User: How does this nanobody sit on its target, a putative bacterial acyl-carrier protein?

Starting nanobody: EVQLVESGGGLVQPGGSLRLSCAASGFTFSIFLMSWVRQAPGKGLEWIGRINWKGRTKYNPSLKSLVTISRDNSKNTLYLQMNSLRAEDTATYYCARQDILTLFLGGSGIDALDYWGQGTTVTVSS

Target: MSQRFRPAVREFIAENFLFRADAEIADDQSLLESGVMDSTGVLELIAFLETSYGISIEDEEIIPQNLDSVDAMTNYLARKLPVAA

Structure prediction before any mutation:
């Protein structure tokens, strides 16, 4: 479930938010508190999720509970893209 | 330097319509949310609505039927169309800018606005 999103989300964050090759962000680590999230970063993150998964993110959904970590994003994507039983 | 310059204010009769413009410069207009806010004489600030970078709008529910916000990114211009104007719509109207990061940080309405124009005055009087 969340595993289907985690590799791509981790890769996106590593490539677009982390400038240090030796730095890794834990799946539960806050992007805001780590200092890597800025205005351009929020826009790029939204574009990545919408394009990669064919979803539309509403302004009200642009909140830390949905987007502030690998864990948050994977849980959010699972809610937006439930697996057909 | 960030600049926001409102225009189009003036005297209008009750029931009339008016379109305000806000010319933006000094920043990448197309990636910001933009808002309109008004202040009637002797009153506090009243948030009118916002338009995001995709053109999606949100409005103050009490004003939703009276106003339409639009933007033209090719002209770096924000618009406010007002219809069926009443005396209580007499106010100074401000355009203001909102960074998308403020949505993420829980900012909405007036508290999320970082740069403001000087305002344009609309008077609705018979």
């Amino acid at each position: 479930m969340s595993q289907r999103f985690r590799p791509a989300v981790r890769e996106f964050i590593a490539e677009n938010f982390l400038f240090r090759a030796d730095a890794e962000i834990a799946d539960d680590q806050s992007l805001l508190e780590s200092g890597v999230m800025d205005s351009t970063g929020v826009l790029e993150l939204i574009a990545f999720l919408e394009t990669s998964y064919g979803i539309s993110i509403e302004d009200e959904e642009i909140i830390p509970q949905n987007l502030d970590s690998v864990d948050a994003m994977t849980n959010y994507l699972a809610r937006k893209l439930p697996v057909a039983a | 330097e960030v600049q926001l310059v409102e225009s189009g204010g003036g005297l209008v009769q009750p029931g009339g319509s008016l379109r305000l413009s806000c010319a933006a410069s000094g920043f990448t207009f197309s990636i910001f949310l933009m808002s309109w806010v008004r202040q009637a004489p002797g009153k506090g600030l009243e948030w009118i609505g916002r338009i995001n970078w995709k053109g999606r709008t949100k409005y103050n529910p009490s004003l939703k039927s009276l106003v339409t916000i639009s933007r033209d990114n090719s002209k770096n211009t924000l618009y406010l169309q007002m219809n069926s104007l009443r005396a209580e719509d007499t106010a100074t109207y401000y355009c203001a800018r909102q960074d998308i990061l403020t949505l993420f940080l829980g900012g909405s309405g007036i508290d999320a606005l970082d740069y403001w124009g000087q305002g344009t005055t609309v008077t609705v009087s018979s």

Expert: Its CDR3 loop lays Ile100, Leu101, Leu103, Phe104 and Leu105 across a largely hydrophobic target patch that includes Leu32, Leu43 and Ile62. In CDR2, Arg50, Lys54, Arg56 and Lys58 form salt bridges with target Asp59, Glu50, Glu58 and Glu60, respectively. Numbering is sequential along each chain, with no antibody scheme. All structures and outcomes here are computed, not measured.

User: Binder Asn52 hydrogen-bonds to target Asp59, and Arg56 pairs with target Glu58. How does swapping Asn52 to Ser and Arg56 to Leu change predicted binding?

Expert: It erodes predicted binding. Ser52 only grazes target Asp59, and Leu56 rests against that same residue. Losing the hydrogen bond and salt bridge probably explains the drop.

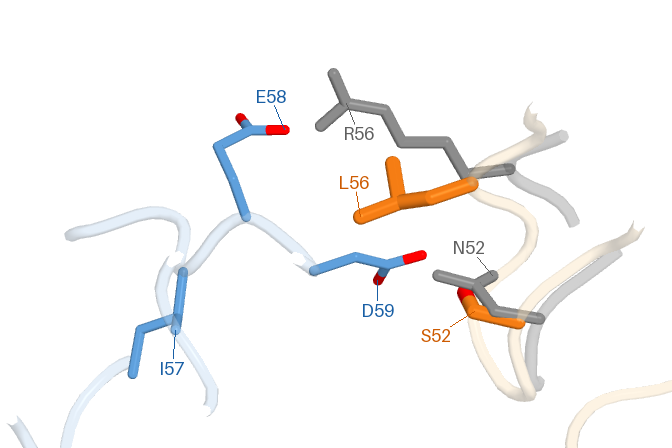
Asn52 to Ser and Arg56 to Leu, with old side chains gray, new ones orange, and target Ile57, Glu58 and Asp59 blue. In every panel, a dashed line is a polar contact in that particular model; some don't hold up in repeat predictions, and the text doesn't count them.

User: Binder Phe104 nestles among target Leu32, Met37, Ile62, Pro64 and Leu67. Does Phe104 to Tyr, with Asn52 to Arg, strengthen or weaken the modelled complex?

Expert: It does neither, as modelled. Tyr104 adds a hydrogen bond to target Asp68 and Arg52 a salt bridge to target Asp59, but losses elsewhere may offset them. The start remains the current lead.

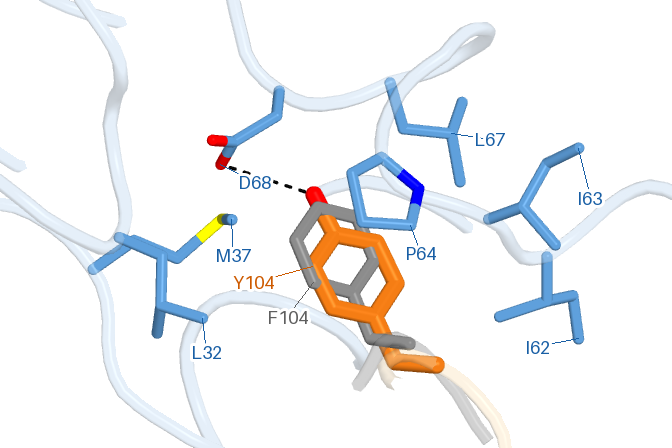
Phe104 to Tyr near target Ile62, Pro64 and Asp68.

User: Binder Ile31 touches target Leu43. Up, down or flat for Ile31 to Phe with Phe104 to Val?

Expert: Down, by prediction. Phe31 keeps that contact, but Val104 misses target Met37 and Leu67, suggesting it underfills the patch.

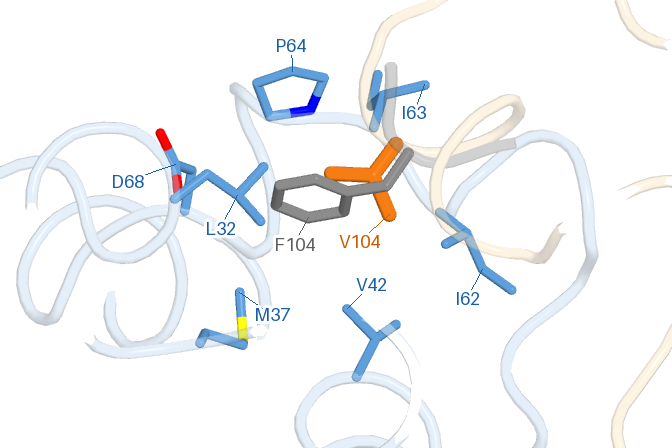
Phe104 to Val near target Leu32, Met37 and Pro64.

User: Binder Asp99 hydrogen-bonds to target Ser39, and Leu103 lies against target Asp59 and Ile62. Is Asp99 to Ser with Leu103 to Lys predicted to make a stronger binder?

Expert: No, it is predicted to be far weaker. No reliable bound arrangement emerges, so contacts cannot explain why.

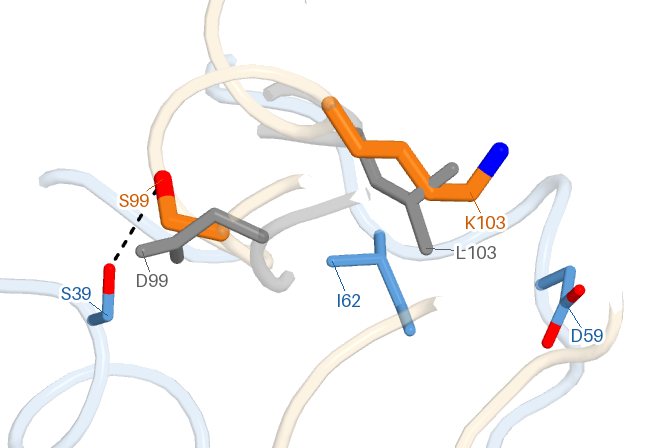
Asp99 to Ser and Leu103 to Lys near target Ser39, Asp59 and Ile62.

User: Binder Leu33 brushes target Asp59, which pairs with binder Arg50. Is weaker binding expected from Leu33 to Asn with Arg50 to His?

Expert: Yes, much weaker binding is expected, and the nanobody's placement is uncertain. Histidine, shorter and mostly neutral, probably cannot sustain the salt bridge.

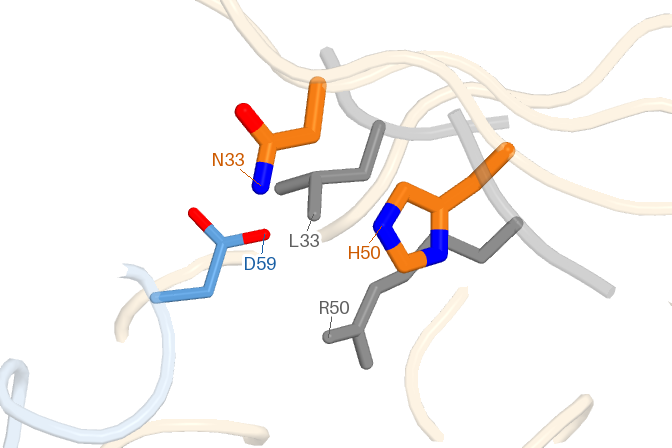
Leu33 to Asn and Arg50 to His near target Asp59.

User: Binder Leu33 and Leu103 both border target Asp59. What do Leu33 to Ser and Leu103 to Pro do to modelled binding?

Expert: They sharply erode predicted binding, leaving no dependable structure of the complex. Proline may distort CDR3, though neither swap is tested alone.

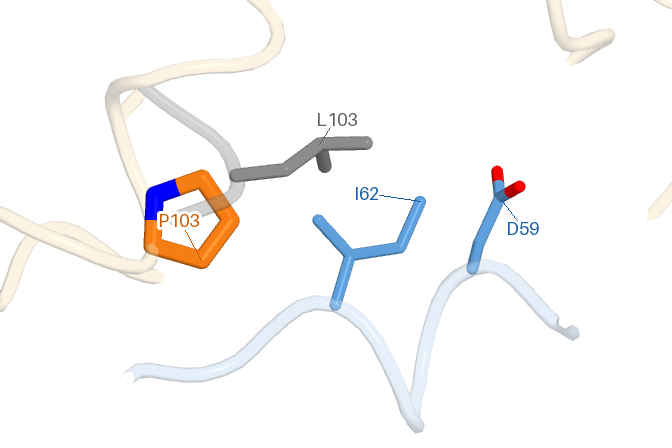
Leu103 to Pro near target Asp59 and Ile62.

User: Take binder Ile31, on target Leu43, and Phe104, in the hydrophobic patch. Does Ile31 to Met with Phe104 to Leu strengthen or weaken the predicted complex?

Expert: It strengthens the modelled complex, and this design becomes the current lead. Met31 still touches target Leu43, while Leu104 keeps the ring's hydrophobic partners and drops its contact with target Asp68. Leucine may fit more comfortably, but either swap could be responsible.

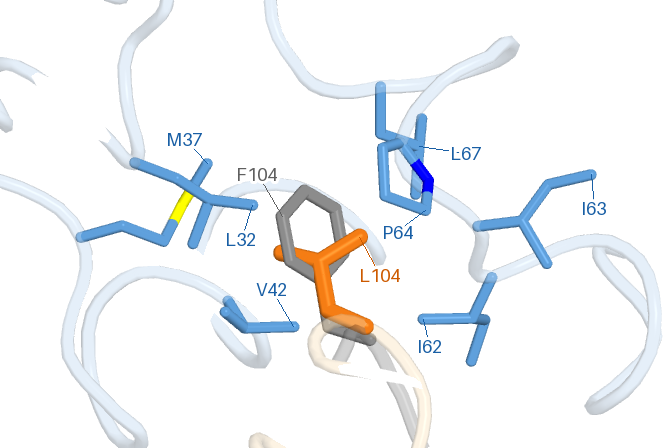
Phe104 to Leu near target Ile62, Pro64 and Leu67.

User: Binder Leu105 touches target Leu32, and Leu103 still meets target Asp59 and Ile62. Up, down or flat for Leu103 to Lys with Leu105 to Phe?

Expert: Far down, in the prediction. Both keep their partners, so the contacts offer little explanation. Burying lysine's charge beside target Ile62 may be costly.

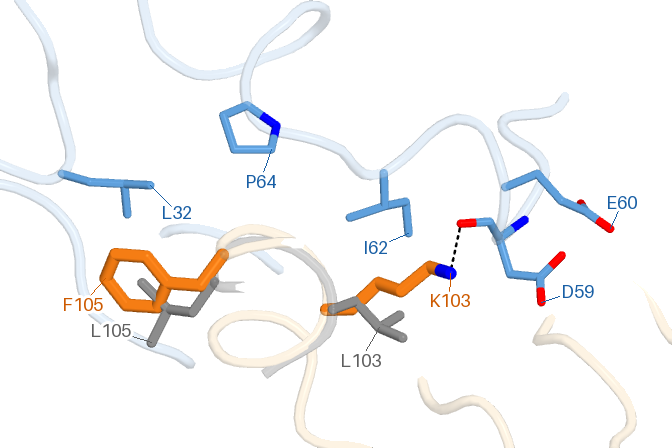
Leu103 to Lys and Leu105 to Phe near target Leu32, Asp59 and Ile62.

User: Binder Leu33 skims target Asp59, and Arg56 pairs with target Glu58. Does Leu33 to Asp with Arg56 to Gly beat the current lead?

Expert: No, computed binding is far weaker, with no trustworthy placement. Adding negative charge and removing positive charge plausibly suits this acidic surface poorly.

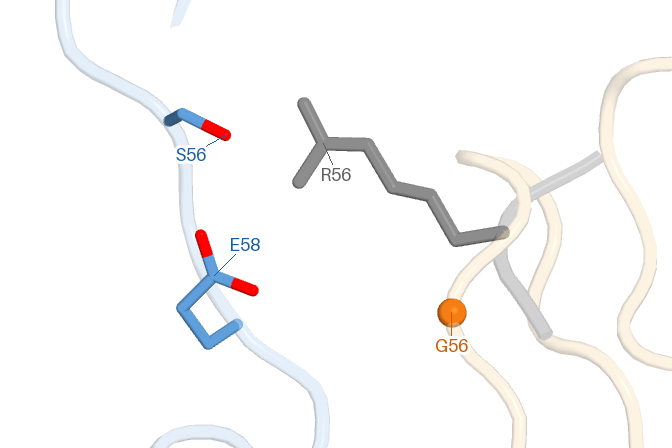
Arg56 to Gly near target Ser56 and Glu58.

User: Binder Gln98 and Ser108 make no lasting target contact. Is weaker binding predicted for Gln98 to Ile with Ser108 to Asp?

Expert: No, better binding is predicted, and both swaps join the current lead. Neither new residue steadily touches the target, so the effect may come through loop shape. Binder Phe32 gains target Leu43 and Lys54 gains target Ser56 and Glu58, while binder Trp53, Leu103 and Leu104 lose some packing.

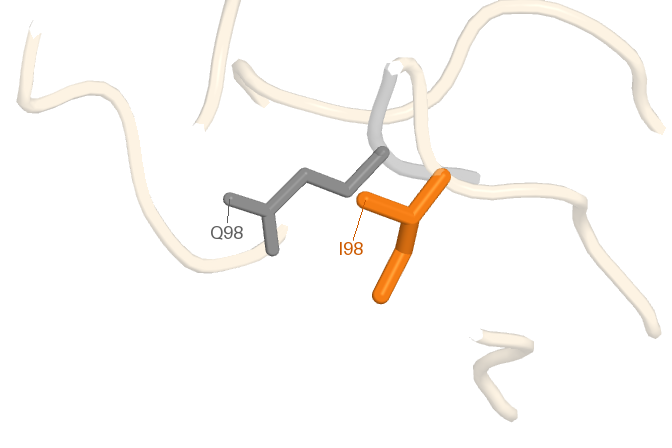
Gln98 to Ile, with no target residue close enough to draw.

User: Binder Leu103 now only grazes target Ile62, while Arg56 still pairs with target Glu58. How does Arg56 to Ser with Leu103 to Phe change computed binding?

Expert: It boosts predicted binding, and both swaps carry forward. Phe103 presses against target Asp59 and Ile62. Binder Ser56 has no stable partner and Lys54 also lets go of target Glu58, so the larger ring's packing may outweigh the lost salt bridges.

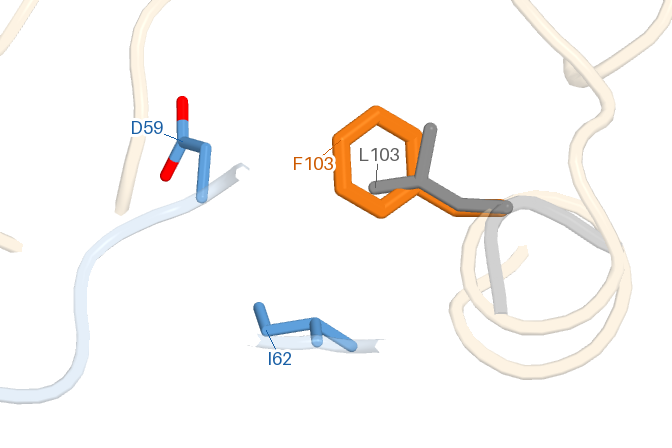
Leu103 to Phe near target Asp59 and Ile62.

User: Binder Leu101 covers target Met37, Asp38 and Ser39, and Leu104 covers target Ile62, Ile63, Pro64 and Leu67. Does Leu101 to Val with Leu104 to Ile strengthen or weaken the modelled complex?

Expert: It weakens the predicted complex. Ile104 keeps the same partners, but Val101 reaches only target Ser39, and binder Asp99 loses its hydrogen bond. Valine may be too short.

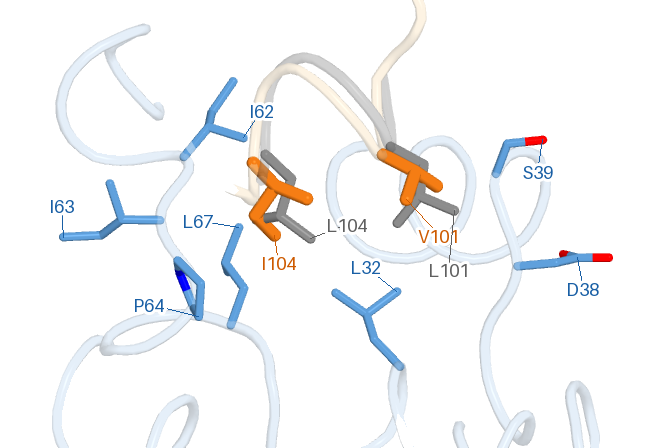
Leu101 to Val and Leu104 to Ile near target Asp38, Ser39 and Ile62.

User: Binder Ile100 contacts target Ser39, Val42, Leu43, Ile46 and Ile62. Up, down or flat for Ile100 to Phe with Leu104 to Met?

Expert: Down, as computed. Met104 reaches more of the patch, but Phe100 loses target Ser39 and Ile62. A flat ring may fit there less well than a branched chain.

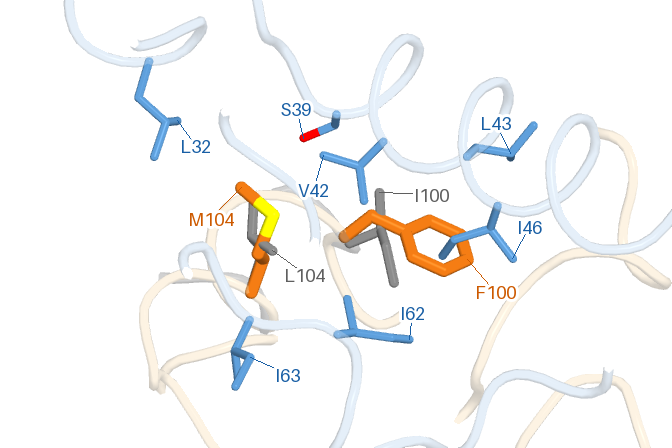
Ile100 to Phe and Leu104 to Met near target Val42, Leu43 and Ile62.

User: Binder Met31 touches target Leu43, and Leu104 sits by target Pro64. Is reverting Met31 to Ile and Leu104 to Phe expected to give a stronger binder?

Expert: No, a far weaker one is predicted. Phe104 touches more residues, but Ile100 loses target Ile46 and Ile62, and binder Asp99 loses its hydrogen bond. The ring's bulk may displace the neighboring stretch of loop.

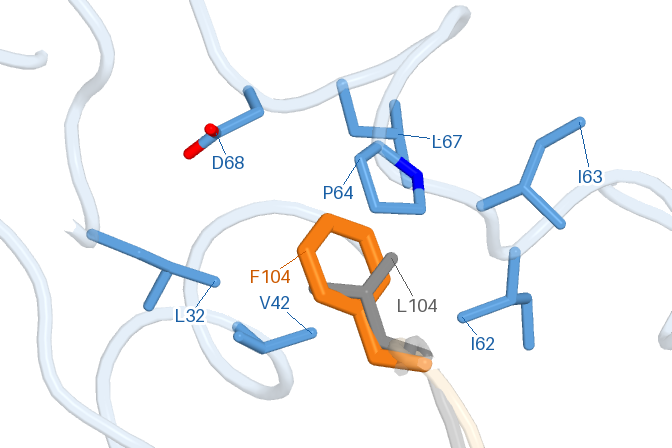
Leu104 to Phe near target Val42, Ile62 and Asp68.

User: Binder Lys54 bonds with target Glu50, Ser56 and the Ile57 backbone, while Phe103 covers target Asp59 and Ile62. Is weaker binding expected from Lys54 to Trp with Phe103 to Lys?

Expert: Yes, much weaker binding is expected. Trp54 lies on target Ser56 and Glu58 without those bonds. Lys103 leaves target Ile62 and pairs with target Asp59, which binder Asn52 releases. The new salt bridge apparently cannot repay these losses.

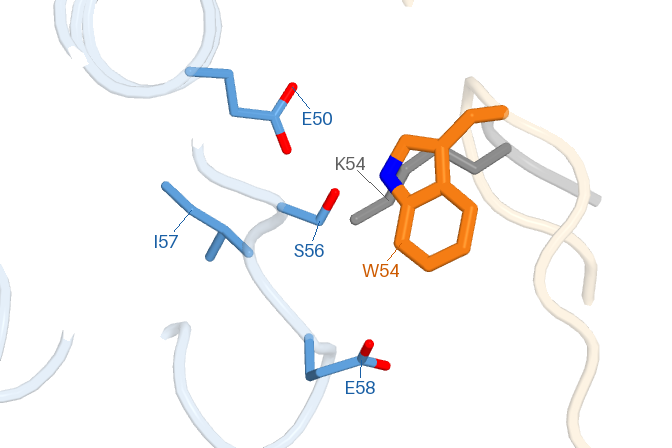
Lys54 to Trp near target Glu50, Ser56, Ile57 and Glu58.

User: Binder Asn52 hydrogen-bonds to target Asp59, and Leu101 spans target Met37 through Ser39. How does Asn52 to Tyr with Leu101 to Glu change predicted binding?

Expert: It greatly erodes modelled binding. Tyr52 touches target Asp59 without the hydrogen bond, and binder Arg50 loses its salt bridge. Glu101 hydrogen-bonds to target Ser39 but leaves Met37. Crowding by tyrosine and a negative charge near target Asp38 could both contribute.

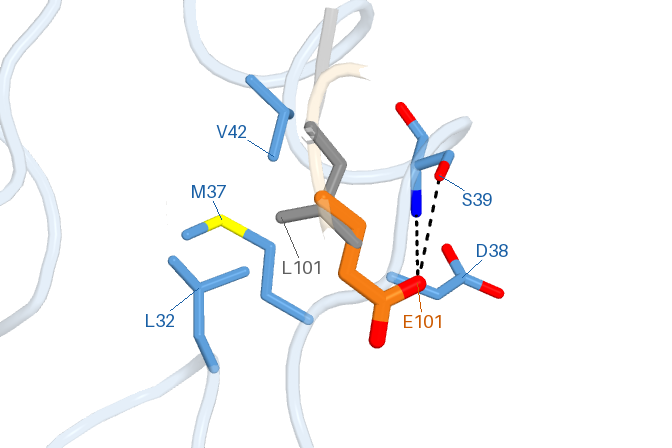
Leu101 to Glu near target Met37, Asp38 and Ser39.

User: Binder Asn52 and Asp99 hydrogen-bond to target Asp59 and Ser39, respectively. Up, down or flat for Asn52 to Asp with Asp99 to Tyr?

Expert: Steeply down, by prediction. Asp52 sits close to target Asp59, probably repelling it, and Tyr99 touches target Ser39 without bonding.

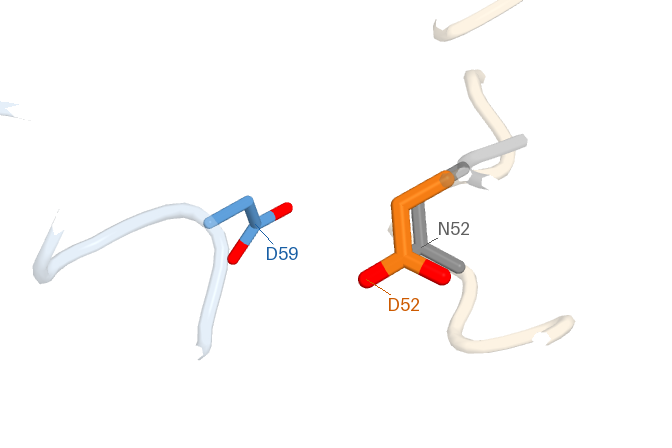
Asn52 to Asp near target Asp59.

User: Binder Ile100 and Leu104 both touch target Ile62. Is Ile100 to Leu with Leu104 to Asn predicted to be stronger than the current lead?

Expert: No, it is computed to be far weaker, and how it would sit is unclear. A polar amide is probably a poor match for the hydrophobic patch.

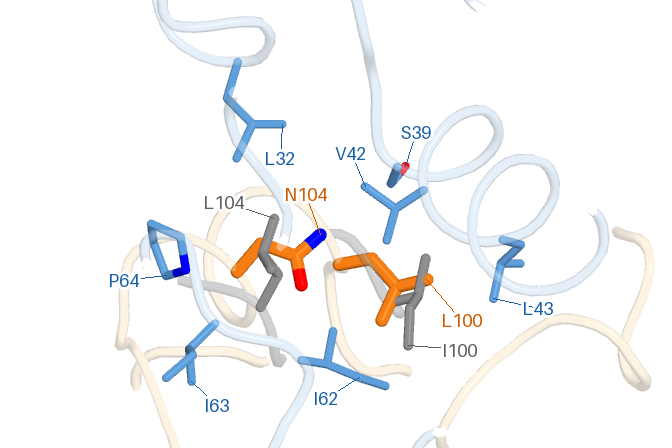
Ile100 to Leu and Leu104 to Asn near target Val42, Leu43 and Ile62.

User: Binder Leu101 reaches target Met37, and Leu104 reaches target Leu67. Is weaker binding predicted for Leu101 to His with Leu104 to Trp?

Expert: Yes, far weaker binding is predicted. His101 retains only target Ser39. Trp104 spreads further, but binder Asp99, Ile100 and Leu105 each lose contact with a partner, again suggesting that bulk unsettles the loop.

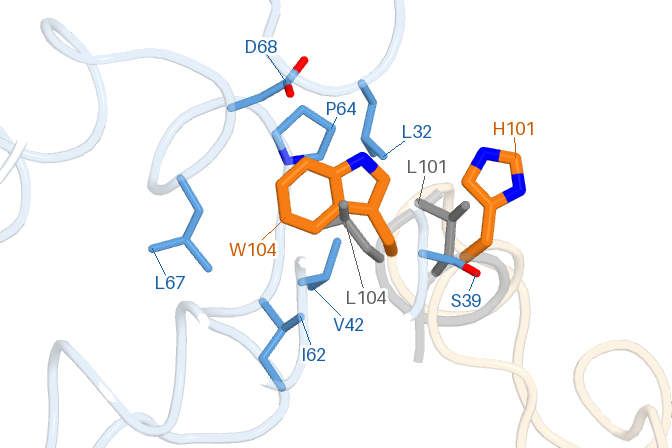
Leu101 to His and Leu104 to Trp near target Ser39, Ile62 and Asp68.

User: Which design comes out best overall?

Expert: The current lead, predicted to bind far better than the start. It carries Ile31 to Met, Arg56 to Ser, Gln98 to Ile, Leu103 to Phe, Phe104 to Leu and Ser108 to Asp.

Its sequence: EVQLVESGGGLVQPGGSLRLSCAASGFTFSMFLMSWVRQAPGKGLEWIGRINWKGSTKYNPSLKSLVTISRDNSKNTLYLQMNSLRAEDTATYYCARIDILTFLLGGDGIDALDYWGQGTTVTVSS

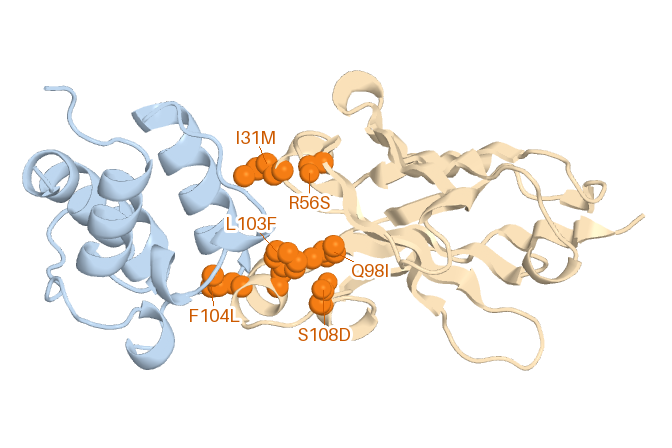
The final complex, with the target pale blue, the binder pale orange and changed side chains as orange spheres.

User: What does this target want from a binder?

Expert: The predictions favor a hydrophobic CDR3 with closely matched side chain sizes: Ile100 against target Val42, Leu43 and Ile46, Leu101 along target Met37 through Ser39, Phe103 and Leu104 around target Ile62, and Leu105 on target Leu32. Binder Met31 and Phe32 cover target Leu43, and Trp53 covers target Ile46.

Around that core, they favor complementary polar groups: Arg50 and Asn52 for target Asp59, Lys54 for target Glu50, and Asp99 for target Ser39. Binder Ile98 and Asp108 appear to help indirectly, although paired swaps leave individual credit uncertain throughout.

They disfavor designs with acids beside target Asp59 or Asp38, lysine or proline at binder position 103, or a short or polar residue at 101 or 104. In the final loop, they also disfavor designs with a large ring at 104, whose extra contacts seem to come at its neighbors' expense.